# Substitutions in a minibinder against a DUF3885 protein

The target, from a DUF3885 domain-containing protein: MRLNEYMLETFPNLELRPPLFYNGDIGIRFRLGVNYDCNNIYENCPYLEGVYNRAITLFRSLHATEDDIYIVVDVNEYADGETFKHKLNIFSKYVKAKSDLFKLQKNTIPYVFPEDNKDGVYKMHRYILKCKVSDLKYIPMLKAICNQDMGIKPHIFHRVYFINSNKNTIFHVYDDRGCDVLATSPNTIRDVYHTYKDWILEYDRNKIDKVFN

The starting binder, 69 residues long: DRFVDLEFPGLTVRFRRTRNSRRIADRLRDKLSYAAPEIESGEGLPDIFAFIPRFFRNLGTEFSFRFRR

The binder's first helix runs along target aromatics, including Y122, F113, Y174 and Y203, interspersed with charged residues such as D116, D149 and R159. Its second helix reaches target R31, Y36 and D176. All structures and binding outcomes here are computed, not measured.

## Design 1: D30M and D47Q

Binder D30, in helix 1, touches target F113 and forms a salt bridge with R159. Binder D47, in helix 2, pairs with target R31. Do D30M and D47Q improve predicted binding, or are they a liability?

Result: Neither; the start remains the incumbent. M30 lies against target P18 and F113, while Q47 only grazes target R31. Nonpolar contact may offset the lost salt bridges.

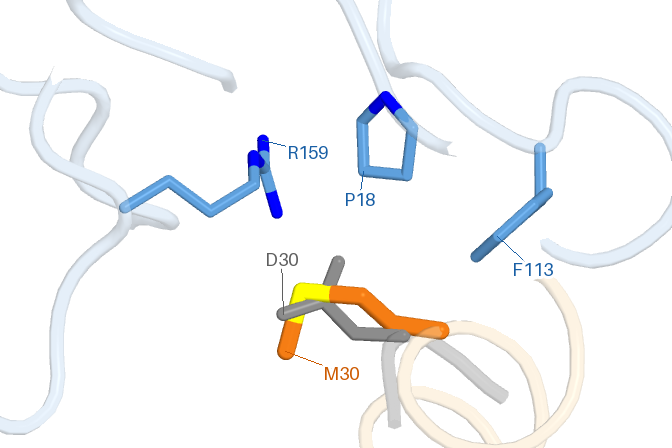
D30M, with the old side chain gray, the new one orange, and target P18, F113 and R159 blue. Only one of the repeated predictions is pictured each time, with dashes for its possible hydrogen bonds; the text follows the consensus of the predictions, so the two can differ.

## Design 2: E38M

Binder E38, in helix 1, pairs with target R29 and touches Y203, but sits near the target's acidic D204. What is the predicted effect of E38M on binding?

Result: Positive, and this becomes the incumbent. Methionine keeps the Y203 contact, and relief from charge repulsion plausibly outweighs the lost salt bridge.

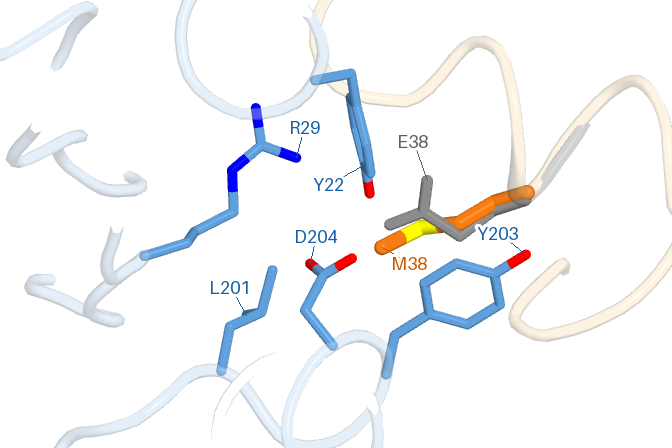
E38M beside target R29, Y203 and D204.

## Design 3: R27V

In helix 1, binder R27 pairs with target D149 and rests against F157, hydrogen-bonding to its backbone. In modelled binding, is R27V an improvement or a regression?

Result: A regression. Valine merely brushes target Y78, and appears to lack the reach and charge this spot calls for.

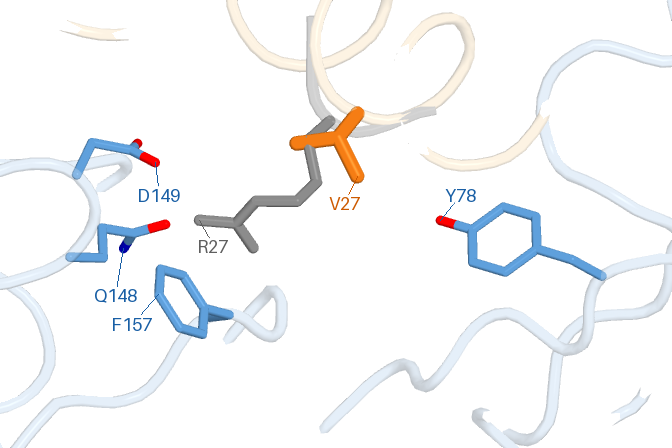
R27V with target Y78, D149 and F157.

## Design 4: Y34D and M38E

Binder Y34, in helix 1, contacts target P18, P19, H172 and Y174, while binder M38 touches target Y203. Would you expect Y34D with M38E to loosen the binder's hold?

Result: No, the predicted hold tightens, making this the incumbent. D34 keeps target Y174 and gains a salt bridge to R159, the likely benefit. E38 again sits near target D204. Because M38E restores the starting residue, Y34D alone accounts for the gain over the start.

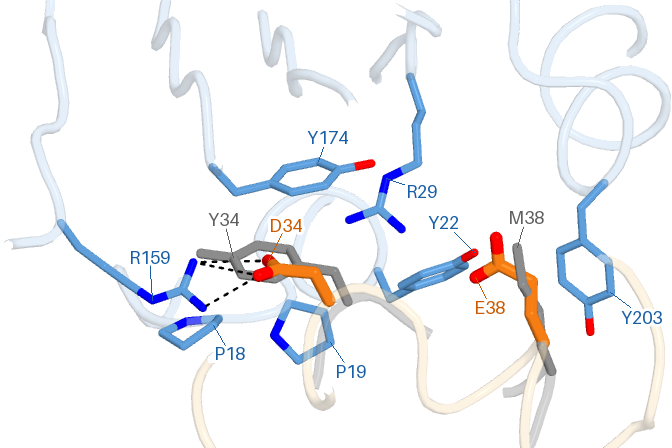
Y34D and M38E among target R29, R159, Y174 and Y203.

## Design 5: E43P

Binder E43 lies in a loop, against target Y203. Is E43P a predicted improvement over the incumbent?

Result: No, a large step backward. Proline makes no lasting target contact, and contacts along helix 1 shift. Its ring restricts the backbone, which may distort the loop between the helices.

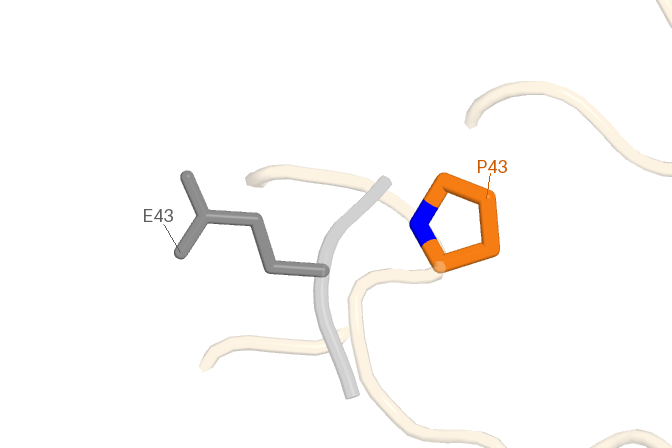
E43P, with the old binder overlaid on the new pose and no target residue near enough to draw.

## Design 6: D47Y

Binder D47 forms a salt bridge with target R31. Suppose someone swaps in D47Y. Is that an upgrade for computed binding?

Result: No, a severe downgrade. Tyrosine leaves R31 and leans on target R177. Design 1 tolerates losing the same bridge, so the ring's bulk may be the greater problem.

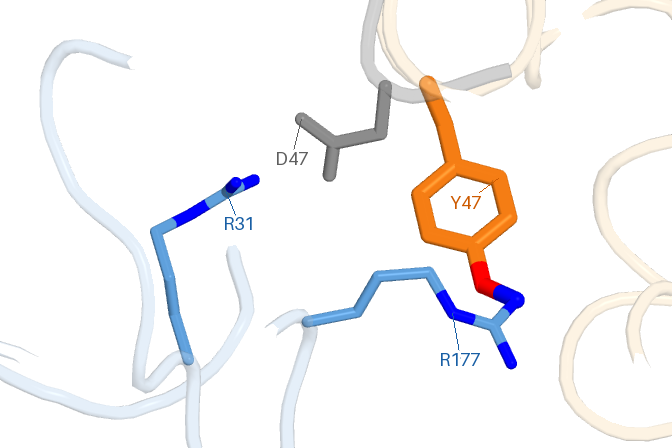
D47Y with target R31 and R177.

## Design 7: D34P

Binder D34 pairs with target R159, touches Y174, and hydrogen-bonds through its backbone to target R29. Does D34P improve predicted binding, or is it a liability?

Result: It is a serious liability. The Y174 and R29 contacts survive, but the salt bridge goes. That loss probably matters, and proline may also strain the helix.

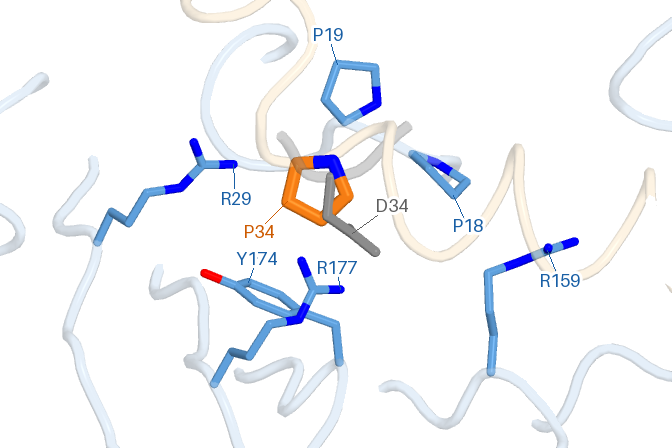
D34P near target R29, R159 and Y174.

## Design 8: D34F

D34F puts an aromatic ring where the binder's aspartate meets target R159 and Y174. What is the effect on modelled binding?

Result: Strongly negative. Phenylalanine lies against target R29 and Y174 but cannot pair with R159. Tyrosine, proline and phenylalanine all trail aspartate, suggesting that negative charge matters more here than nonpolar surface.

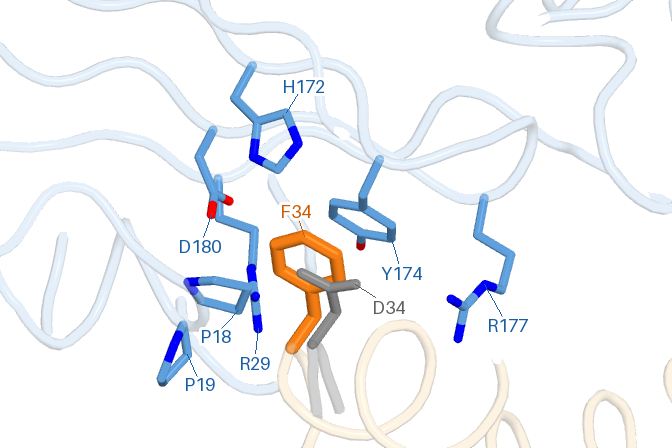
D34F among target P18, R29, H172 and Y174.

## Design 9: E38F and N58V

Binder E38 touches target Y203, and binder N58, in helix 2, hydrogen-bonds to the backbone of target D149. Is E38F with N58V a predicted improvement or a regression?

Result: A large regression. F38 finds no stable contact, while V58 trades the hydrogen bond for contact with target M150. Either loss could be responsible.

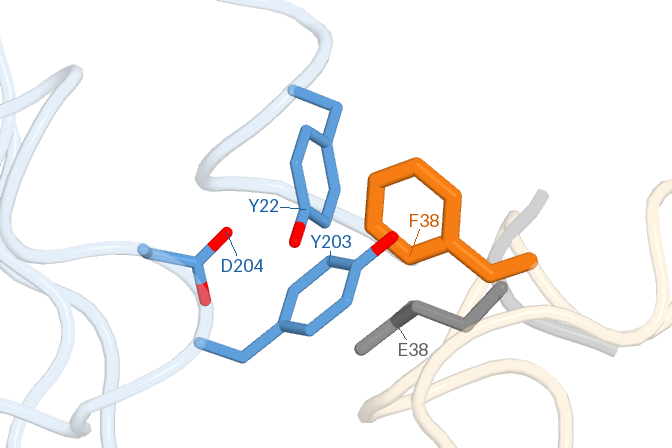
E38F near target Y22, Y203 and D204, with the old binder overlaid on the new pose.

## Design 10: R27I and F55K

Binder R27 engages target Q148, D149 and F157, whereas binder F55, in helix 2, only skims D149. Would you expect R27I with F55K to loosen the hold?

Result: Yes, the predicted hold loosens greatly. The binder cannot be placed reliably, so no new contacts can explain the result. Losing arginine is a plausible cause, given design 3, but F55K may contribute.

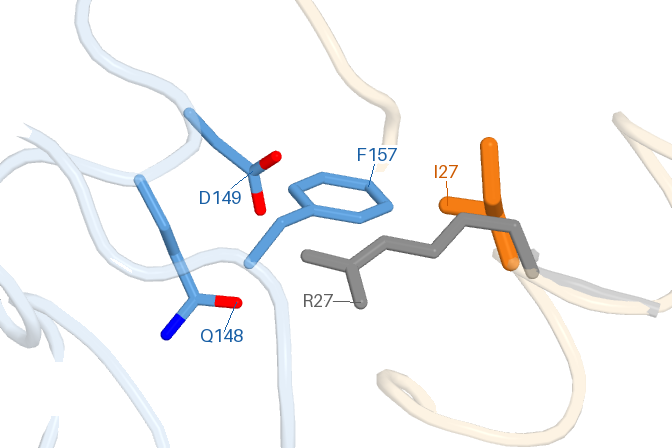
R27I with target Q148, D149 and F157.

## Design 11: D26S

Binder D26, in helix 1, touches target Y111 and hydrogen-bonds to Y122, close to the target's acidic D116. Is D26S an improvement in computed binding?

Result: Yes, and it becomes the incumbent. Serine keeps the Y122 hydrogen bond and nestles against target Y78 and D116. A small, neutral hydroxyl probably preserves the useful polarity while removing repulsion.

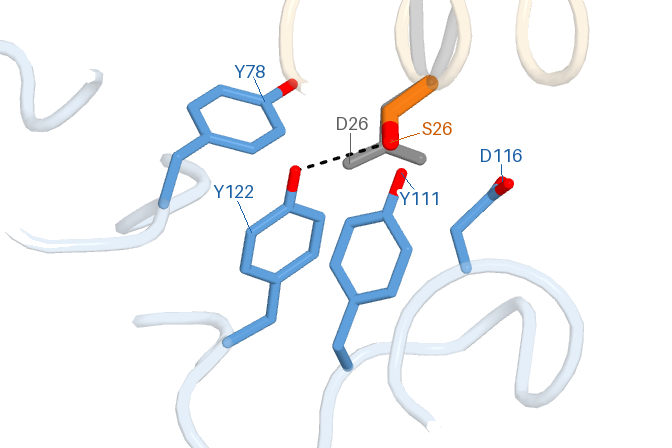
D26S among target Y78, Y111, D116 and Y122.

## Design 12: S41E

Binder S41, late in helix 1, rests against target Y203. Suppose S41E goes in. Is that an upgrade for predicted binding?

Result: No, a steep downgrade. Glutamate holds no consistent contact, and distant binder S26 loses its hydrogen bond to target Y122. The longer, charged side chain may fit poorly and shift the helix.

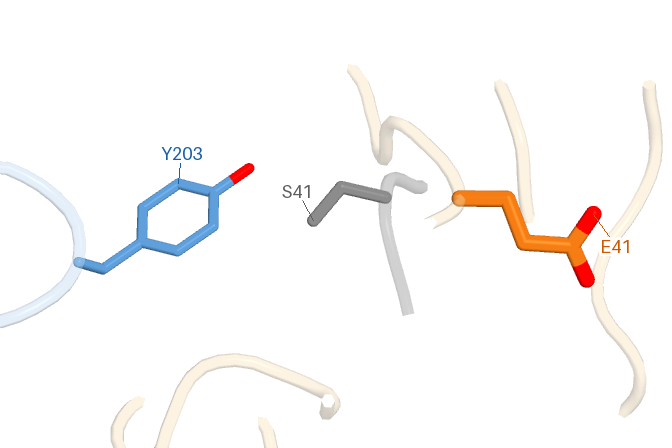
S41E beside target Y203.

## Design 13: R54I

Binder R54, in helix 2, touches target Y36 and M150, pairs with D176 and hydrogen-bonds to the backbone of D149. Does R54I improve modelled binding, or is it a liability?

Result: It is a liability. Isoleucine touches target Y36, D149 and M150, but that apparently cannot replace the salt bridge and hydrogen bond.

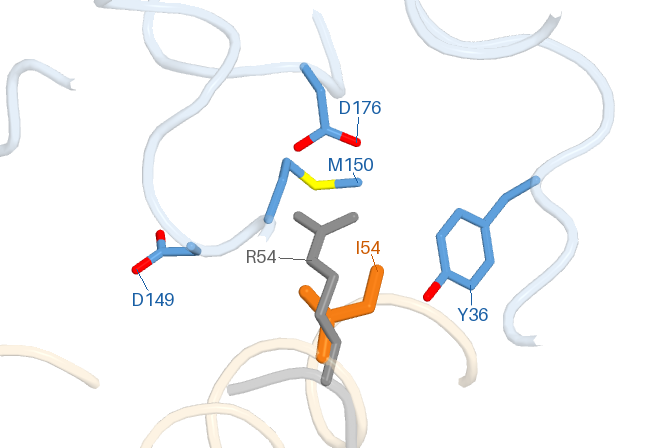
R54I with target Y36, D149, M150 and D176.

## Design 14: D30L

Binder D30 still touches target F113 and pairs with R159. What is the predicted effect of D30L on binding?

Result: Negative. Leucine touches both residues but forms no salt bridge. That loss may be the cost, with methionine in design 1 perhaps compensating by reaching target P18, though that design also differs elsewhere.

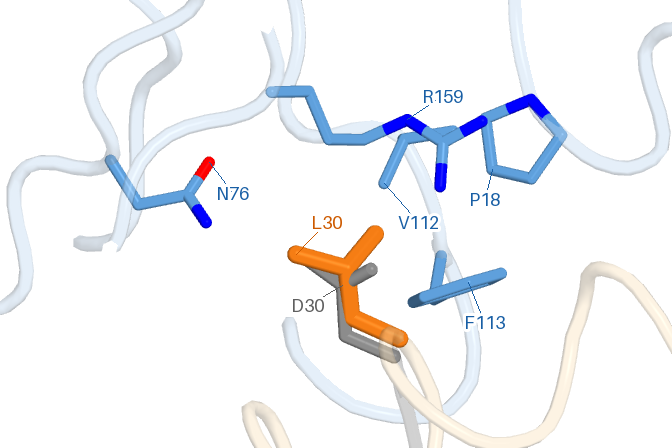
D30L near target P18, F113 and R159.

## Design 15: E43Q

E43Q removes the charge from the binder loop residue lying against target Y203. In computed binding, is it an improvement or a regression?

Result: Neither; it performs on par, and the incumbent stays. Glutamine keeps the Y203 contact, suggesting that proline's penalty here comes from shape rather than lost charge.

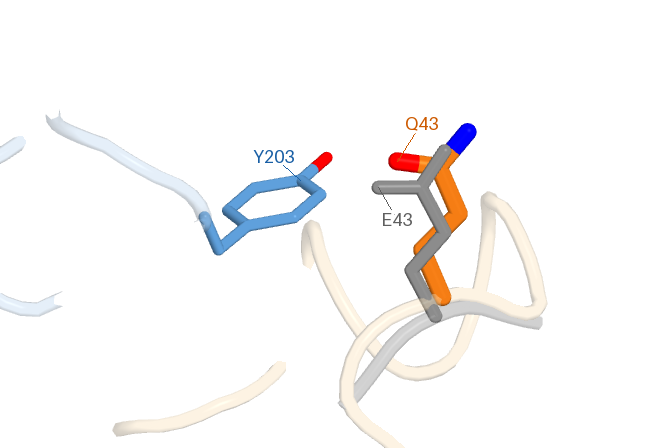
E43Q beside target Y203.

## The overall best

Design 11, carrying Y34D and D26S, has far better predicted binding than the start and a confidently modelled interface.

Its sequence: DRFVDLEFPGLTVRFRRTRNSRRIASRLRDKLSDAAPEIESGEGLPDIFAFIPRFFRNLGTEFSFRFRR

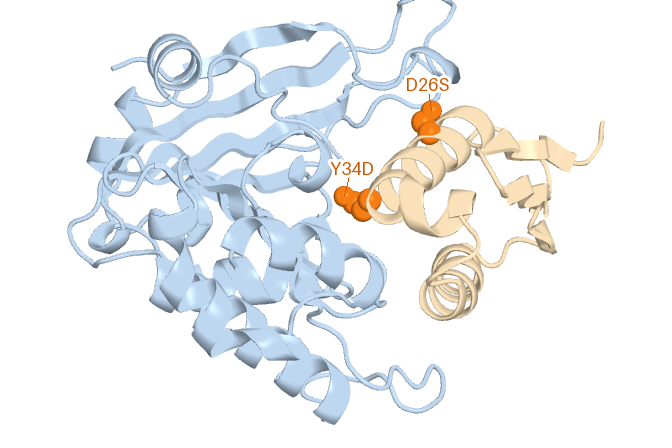
The whole complex, target pale blue and binder pale orange, with the D26S and Y34D side chains as orange spheres.

## What this target wants

The predictions favor matched charges along helix 1: aspartates at binder positions 34 and, less clearly, 30 facing target R159, and arginine at 27 reaching target D149 and F157. Binder position 26 does better with a small, neutral hydrogen-bonding residue beside target D116 and Y122. In helix 2, arginine at 54 suits target D176. Binder R22, R29 and K31 also form salt bridges, though they go untested.

Around target Y203, the predictions favor serine over glutamate at binder position 41 and accept glutamate or glutamine at 43. Methionine at 38 helps the starting binder but is untested alongside D34.

They disfavor proline at binder positions 34 and 43, aromatic rings at 34 and 47, and branched nonpolar residues in place of the salt bridges at 27, 30 and 54.